The target is a BFN domain-containing protein from Trueperaceae, and the sequence used here may represent a single domain of it.

Target sequence: MIAASLEDIAVAGDGNQFLALLKTDAGSILPIFIDAFQAISISAGRSGDDPGRPMTHDLILSMIELFGAKIDRIEITDIVEGVYFAMLVIERQGVNFEIDARPSDALAVAVRSQAPILIAEHVVEQNALVDDYGGNAFEA

The starting design is a 66-residue minibinder: QIEILSKYELYEAALEEMEKAKEKYENGEKDPEAYFFEQNSDYLPFFKKMVEKYKKEYEKEEKEKQ

The two are predicted to dock like this:
Amino acid sequence: MIAASLEDIAVAGDGNQFLALLKTDAGSILPIFIDAFQAISISAGRSGDDPGRPMTHDLILSMIELFGAKIDRIEITDIVEGVYFAMLVIERQGVNFEIDARPSDALAVAVRSQAPILIAEHVVEQNALVDDYGGNAFEA
Amino acid sequence: QIEILSKYELYEAALEEMEKAKEKYENGEKDPEAYFFEQNSDYLPFFKKMVEKYKKEYEKEEKEKQ
Repeated sequence: MIAASLEDIAVAGDGNQFLALLKTDAGSILPIFIDAFQAISISAGRSGDDPGRPMTHDLILSMIELFGAKIDRIEITDIVEGVYFAMLVIERQGVNFEIDARPSDALAVAVRSQAPILIAEHVVEQNALVDDYGGNAFEA
Repeated sequence: QIEILSKYELYEAALEEMEKAKEKYENGEKDPEAYFFEQNSDYLPFFKKMVEKYKKEYEKEEKEKQ
């Protein structure tokens, strides 16, 4: 597993495709496609901006905390046919539980809880870009 | 080609899409965008607030890039 952080939110193409840009500790960038409202949730959670009502990801954290658990980490575990897989790892009373999640939801939860973001090595090796994202390094 | 979005640009895009969806909803259209507005319309004031909050910072940063 390789540690990463959320670097930026971006768009590709004609501005119709949103991306979360994850920067690995090695300096490479893993771009993950997300939709517009997922981008909003991630940005709001990261900055702490309050819509006056809980977003879905705020509610998820409140429920986890109500049951005496916390977010241990998130993992981007695989990519299969262009679809990324993620795991939300929660801890309760010294026991870890793994929950399948969309990468966008996992990121939205991670920025709110400041949980570590980890990426499987084969995902980085096969899909991450060099340490600059000059636009010409993305593979179709 | 990838372009990094500021918070201002992100919220402005969200506001624009929501205003388009609102128009379809008010016109009585029964497509997915109209239903999306109906379900999420209470976020519209938040998007407007965030656009205003981040506008000054965005304009300052654009001048510094000149």

The site on the target combines strand residues (Asp8 to Val11, Phe18, Leu19 and Leu21), a largely nonpolar helix face (Ala36, Phe37, Ala39, Ile40, Ser43, Ala44 and Ser47) and loops, notably the stretch from Asp49 to Met55. The binder meets it with an N-terminal loop and two helices. All structures and binding effects described here come from computation, and none is measured. Each variant is built on the best design so far and compared with it, and substitutions always refer to the binder.

## Variant 1: K7R+Y11F

In the binder's first helix, Lys7 rests against the target's Ser47 and Tyr11 against its Ile40. The pair of substitutions is predicted to destabilize the complex. No reliable binding pose emerges, so the bulkier cation and the missing hydroxyl cannot be assessed separately.

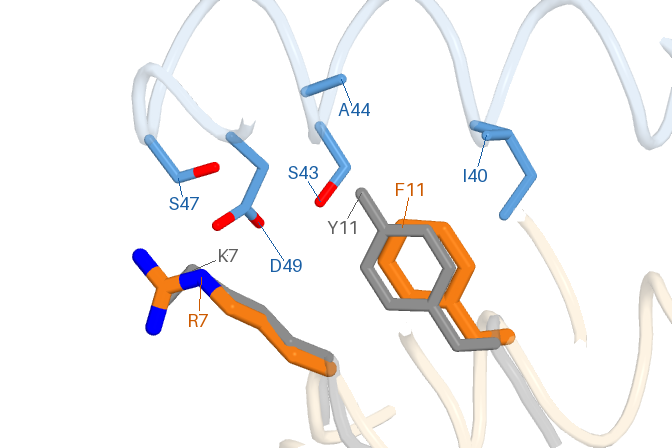
K7R+Y11F is shown near target Ile40, Ser47 and Asp49, with old side chains in gray, new ones in orange and target residues in blue. Here and below, any dashes link polar atoms that lie close in one sampled model; some don't hold up in repeat predictions, and the text doesn't count them.

## Variant 2: L5Y

Leu5, in the binder's N-terminal loop, forms a backbone hydrogen bond with target Ile9 and nestles against Ala10, Val11 and Phe18. Tyrosine here is expected to reduce affinity. The binder's placement becomes uncertain, perhaps because a long, hydroxyl-tipped ring fits this nonpolar patch less well than leucine.

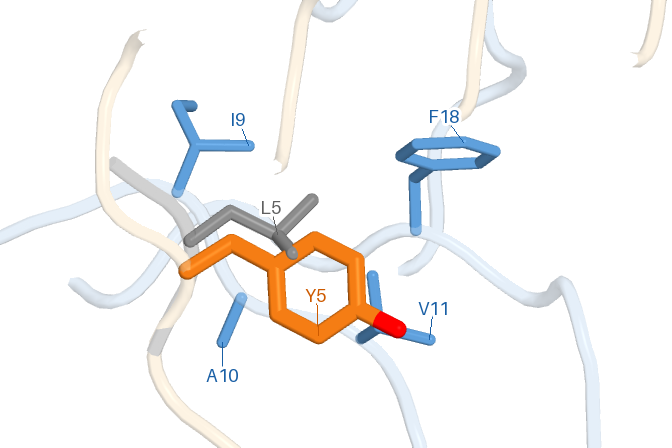
L5Y is shown with target Ile9, Ala10, Val11 and Phe18.

## Variant 3: Y11W+F46I

Binder Tyr11 contacts target Ile40, while Phe46, in the second helix, lies against target Asp49, Asp50 and Pro51. The modelled interface deteriorates, leaving no dependable pose. Isoleucine lacks a flat face to lay against the loop, though the larger ring at position 11 could also be responsible.

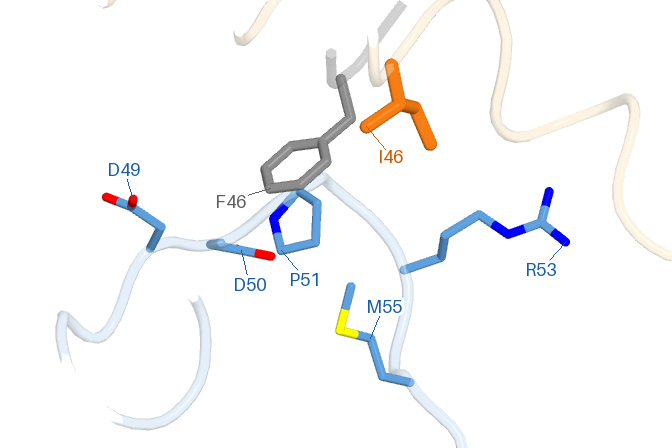
F46I is shown beside target Asp49, Asp50, Pro51 and Met55.

## Variant 4: I4W+Y54H

The binder's loop residue Ile4 touches target Asp8 and Tyr133, and Tyr54, in the second helix, leans on target Asp49 and hydrogen bonds to it. The predicted effect is negative. With the pose unresolved, crowding by tryptophan and the shorter reach of histidine both remain possible causes.

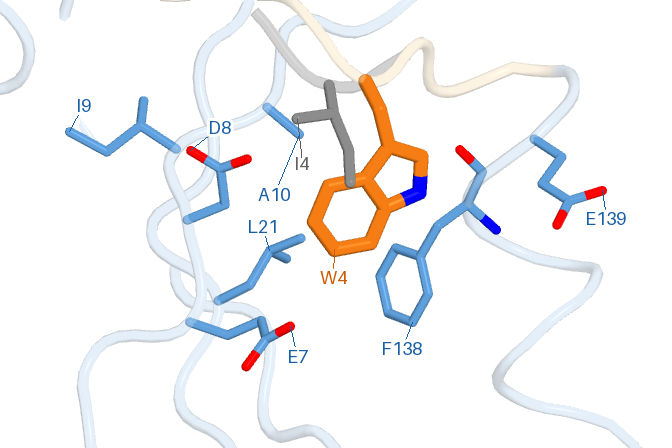
I4W is shown among target Asp8, Ala10, Leu21 and Phe138.

## Variant 5: Q1R

Gln1, at the binder's tip, only grazes target Val11, Ala12 and Gly13. Predicted affinity is essentially unchanged, and the substitution is not kept. Arginine also brushes target Ala137 to Glu139, and binder Ile2 and Ile4 gain backbone hydrogen bonds to target Phe138 and Asn136, respectively. These contacts with a possibly mobile tail seem to add little.

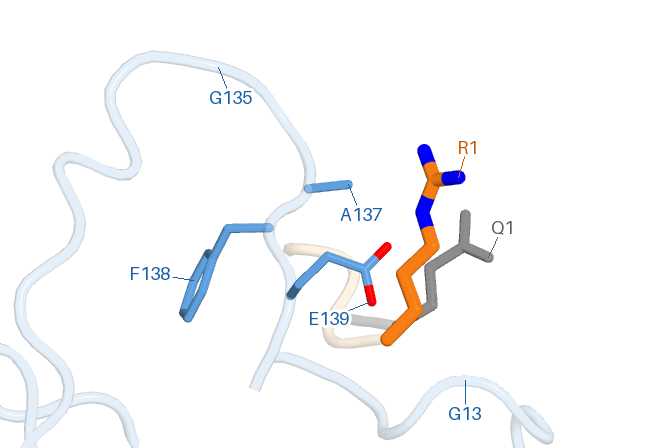
Q1R is shown near target Gly13, Ala137, Phe138 and Glu139.

## Variant 6: E3M+L5F

Binder Glu3 and Leu5 pair through their backbones with target Val11 and Ile9, and the leucine side chain reaches Phe18. This variant is predicted to destabilize the complex and yields no well-defined pose. As with L5Y, a ring at position 5 may fit poorly, but methionine's share is unknown.

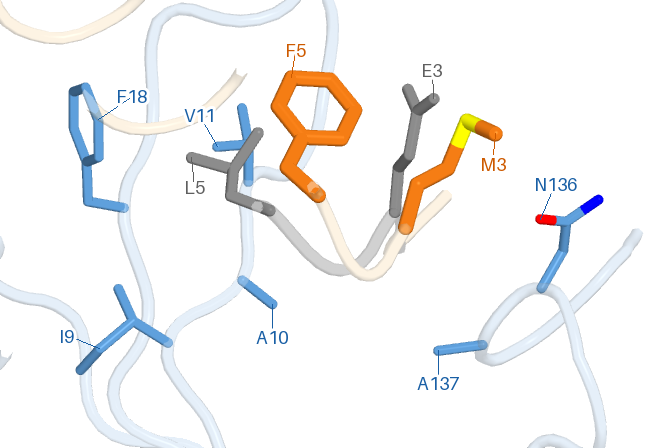
E3M+L5F is shown with target Ile9, Val11, Phe18 and Ala137.

## Variant 7: E3F+F36L

Binder Glu3 hydrogen bonds through its backbone to target Val11, and Phe36, in the second helix, meets target Phe37. The predicted effect is neutral, so the starting design stays. Phe3 preserves the backbone bond and adds contact with target Ala137, while Leu36 only skims the target's Phe37. Either both substitutions matter little, or a gain offsets a loss.

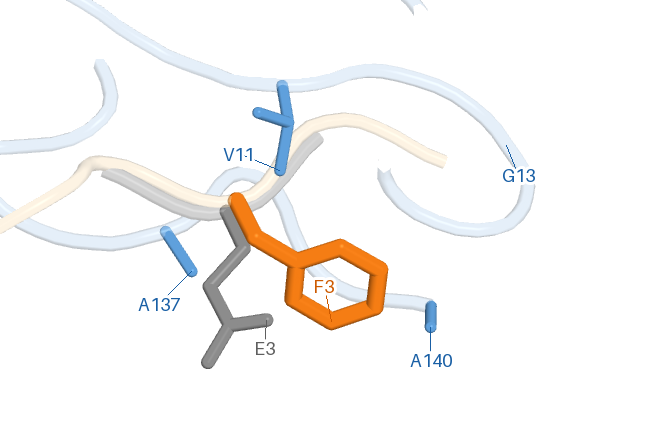
E3F is shown near target Val11, Gly13 and Ala137.

## Variant 8: Y43E

Tyr43, in the binder's second helix, sits against target Pro51 and Met55. Glutamate is expected to reduce affinity. The model cannot place this binder with confidence, plausibly because a charged carboxylate is a poor replacement for an aromatic ring against nonpolar side chains, even with target Arg53 nearby.

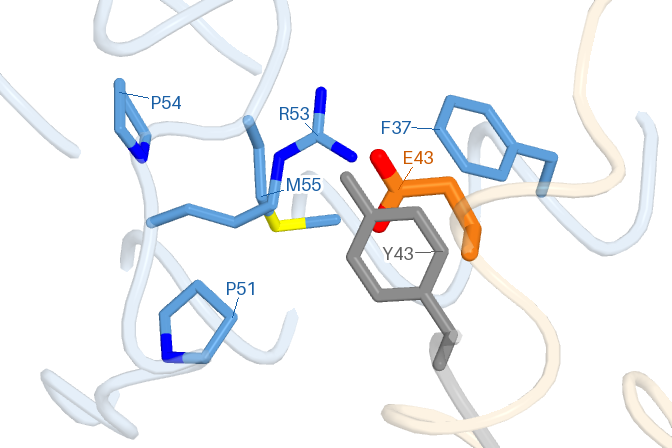
Y43E is shown beside target Pro51, Arg53 and Met55.

## Variant 9: Q1S+A13M

Binder Gln1 lightly touches target Val11 to Gly13, and Ala13, in the first helix, has no consistent partner. The modelled interface improves, making this the best design so far. Ser1 remains peripheral, whereas Met13 reaches target Phe18; binder Tyr11 and Phe47 lose contact with target Ile40 and Phe37, respectively. A flexible nonpolar chain against an aromatic ring is a plausible source of the gain, although neither substitution is tested alone.

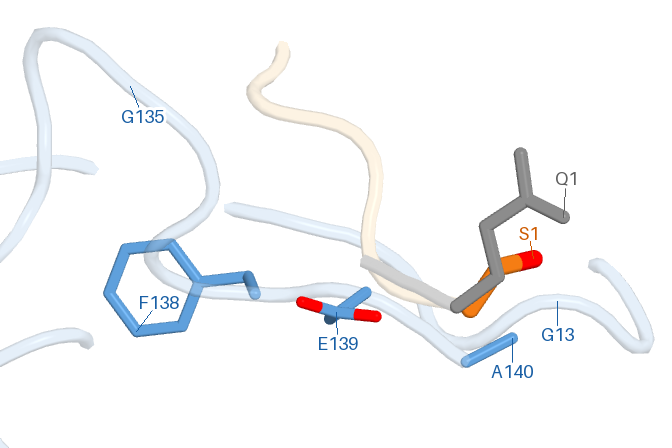
Q1S is shown near target Gly13, Phe138 and Glu139.

## Variant 10: S1A+K53N

Binder Ser1 skims target Val11 to Gly13, while Lys53, in the second helix, forms a salt bridge with target Asp49. Together the substitutions are predicted to destabilize the complex. Ala1 makes the same faint contacts, but Asn53 has no lasting partner. Binder Tyr11 gains a hydrogen bond to target Asp49 and Leu5 settles against target Ile9, which may not compensate for the lost charge pair.

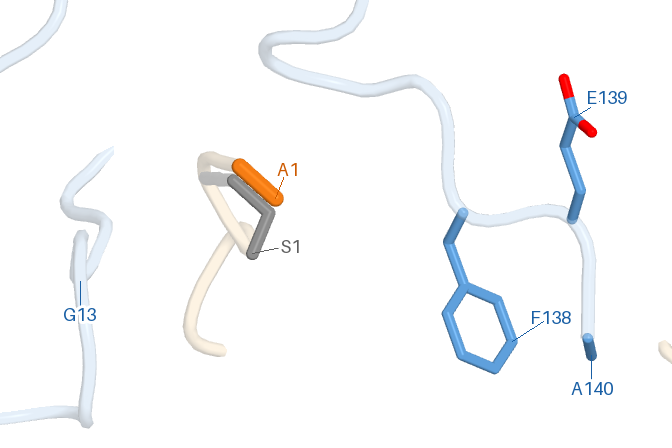
S1A is shown near target Gly13, Phe138 and Glu139.

## Variant 11: L10M+K53Y

Leu10, in the binder's first helix, fits against target Phe18, Ala39 and Ile40, and Lys53 pairs with target Asp49. The predicted effect is negative, and no trustworthy pose results. Removal of the positive charge is shared with the previous variant, although exchanging branched leucine for methionine may also disturb the packing.

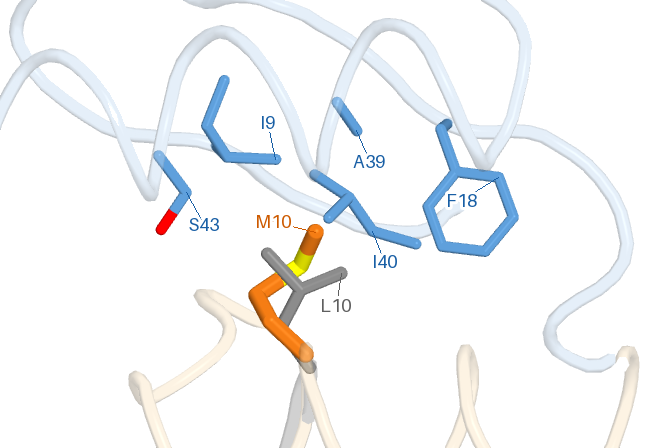
L10M is shown among target Phe18, Ala39 and Ile40.

## Variant 12: F46L

Binder Phe46 covers target Asp49, Asp50 and Pro51. Leucine is expected to reduce affinity sharply. The pose becomes uncertain after this single substitution, suggesting that hydrophobicity alone is insufficient. In keeping with the variant containing F46I, the loop appears to need a broad aromatic face against its proline and backbone.

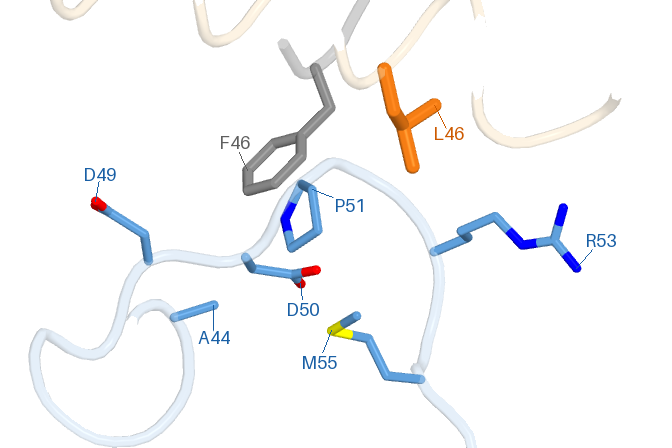
F46L is shown beside target Asp49, Asp50, Pro51 and Met55.

## Variant 13: K49R

Lys49, in the binder's second helix, makes no persistent contact with the target. Arginine is predicted to stabilize the complex and joins Q1S+A13M in the best design so far. It hydrogen bonds to the backbone of target Asp50, and binder Tyr11 gains a hydrogen bond to target Asp49. The guanidinium group, longer in reach and richer in donors than lysine's amine, probably suits this acidic loop.

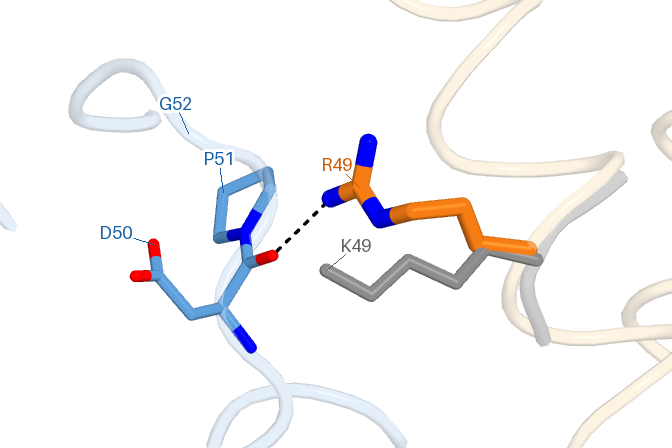
K49R is shown with target Asp50, Pro51 and Gly52.

## Variant 14: I4Q

Binder Ile4 lies against target Asp8 and Tyr133. With glutamine, the modelled interface deteriorates. Gln4 still touches the aspartate and now hydrogen bonds to the tyrosine. Binder Ser1 and Tyr43 also gain hydrogen bonds to the target backbone, while Tyr11 loses its bond to target Asp49. The contacts give no clear explanation, but compact, β-branched isoleucine may better support the loop's extended shape.

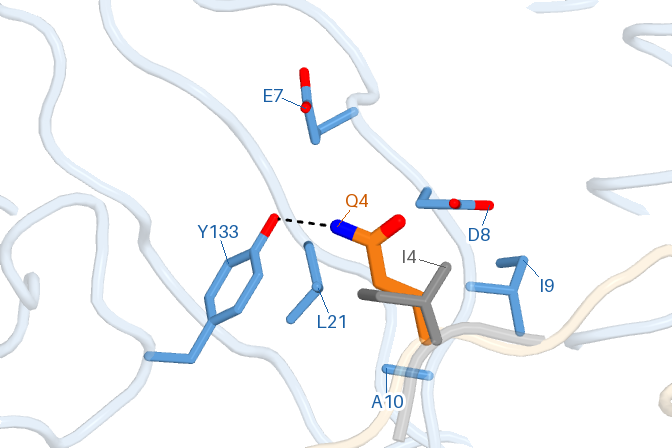
I4Q is shown among target Asp8, Leu21 and Tyr133.

## Variant 15: L5P

Binder Leu5 combines a backbone hydrogen bond to target Ile9 with side-chain contacts to Val11 and Phe18. Proline is expected to reduce affinity. It touches target Ala10 and Val11 but loses both the bond and Phe18, and binder Leu10 leaves target Ala39. Proline has no amide hydrogen and little reach, which probably outweighs the packing gained by binder Ile4 and Tyr11.

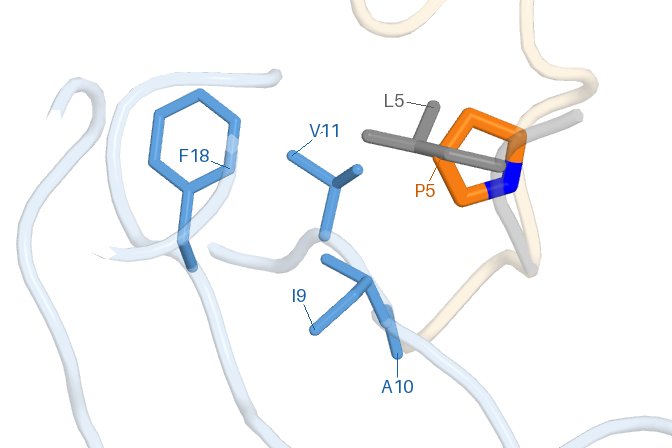
L5P is shown with target Ile9, Ala10, Val11 and Phe18.

## Variant 16: E3V+M50R

Binder Glu3 pairs through its backbone with target Val11, and Met50, in the second helix, rests on target Asp49. The predicted effect is strongly negative, with no credible pose. Arginine might crowd the neighbouring binder cations Arg49 and Lys53 despite the acidic partner, but a contribution from valine cannot be excluded.

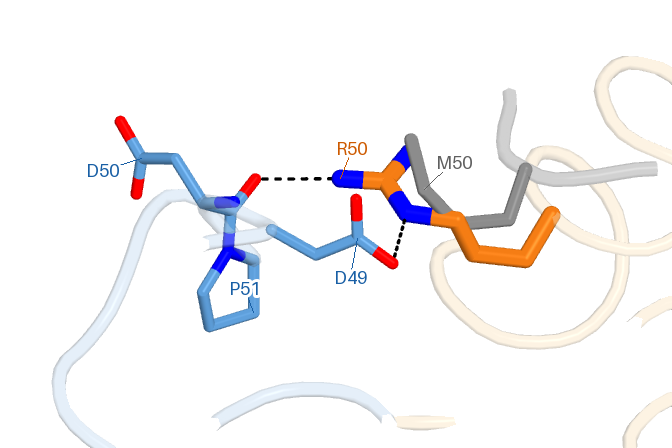
M50R is shown near target Asp49, Asp50 and Pro51.

## Variant 17: I4Y+N40V

Binder Ile4 contacts target Asp8 and Tyr133, whereas Asn40, in the second helix, has no regular partner. The variant is predicted to destabilize the complex substantially. Tyr4 spreads over target Glu7, Asp8, Leu21 and Phe138, Val40 reaches target Phe37, and binder Leu10 trades target Ala39 for Ile9. These mostly added contacts do not explain the decline; a large ring at position 4 or valine's modest helix propensity might.

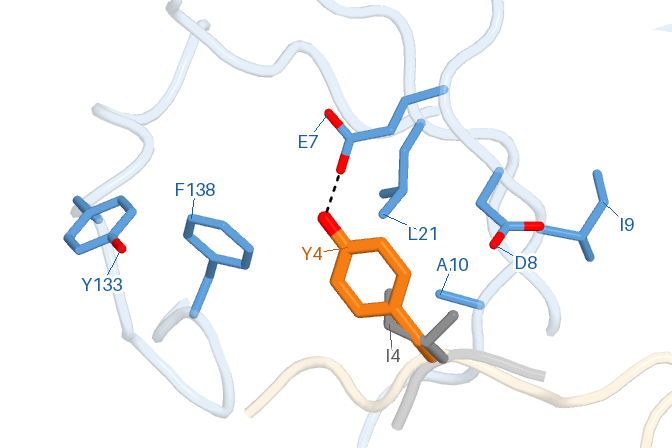
I4Y is shown among target Glu7, Asp8, Leu21 and Phe138.

## Variant 18: F37W+E38L

Neither Phe37 nor Glu38, both in the binder's second helix, touches the target consistently. The modelled interface improves greatly, and both substitutions are kept. Trp37 lies across target Ala36, Phe37 and Ile40, while Leu38 stays out of contact. Binder Ser1, Asn40 and Tyr43 engage target Gly13, Phe37 and Arg53, respectively, and some contacts lapse, including the bond from binder Tyr11 to target Asp49. The larger indole probably covers nonpolar surface that phenylalanine missed, though leucine may help indirectly.

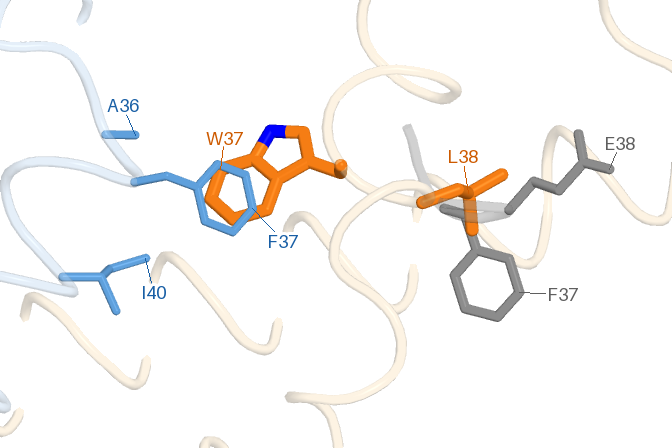
F37W+E38L is shown with target Ala36, Phe37 and Ile40, the previous binder being superimposed on the new pose.

## What the target favors in a binder

The best design overall carries Q1S+A13M+F37W+E38L+K49R. It has a confidently modelled interface and is expected to bind far more strongly than the starting design.

Final sequence: SIEILSKYELYEMALEEMEKAKEKYENGEKDPEAYFWLQNSDYLPFFKRMVEKYKKEYEKEEKEKQ

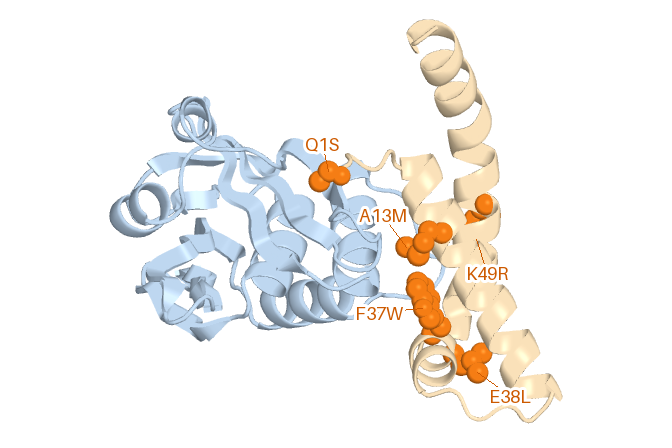
The final complex is shown with the target in pale blue, the binder in pale orange and the side chains that differ from the start as orange spheres.

Along the target's strand, the predictions favor an extended binder loop whose residues 3 and 5 make backbone hydrogen bonds, with isoleucine at 4 and leucine at 5. Positions 1 and 3 appear to allow some side-chain variation.

Over target Phe18 and the helix bearing Phe37 and Ile40, they favor nonpolar cover from binder Leu10, Met13, Ala14, Phe36, Trp37 and Phe47. Both methionine and tryptophan occupy previously unengaged positions, although each arrives with a second substitution.

At the target's Asp49 to Met55 loop, they favor the aromatic rings of binder Tyr43 and Phe46, accompanied by hydrogen bond donors: Arg49 for the backbone of target Asp50, and Lys53 and Tyr54 for target Asp49, which Met50 also flanks.

The predictions argue against glutamine at binder position 4, tyrosine or proline at 5, glutamate at 43 and an aliphatic side chain at 46. Paired substitutions also suggest avoiding large rings at 4, arginine at 50 and loss of the charge at 53. Additional contacts do not by themselves raise predicted affinity, and the favored designs extend the interface while preserving these anchors.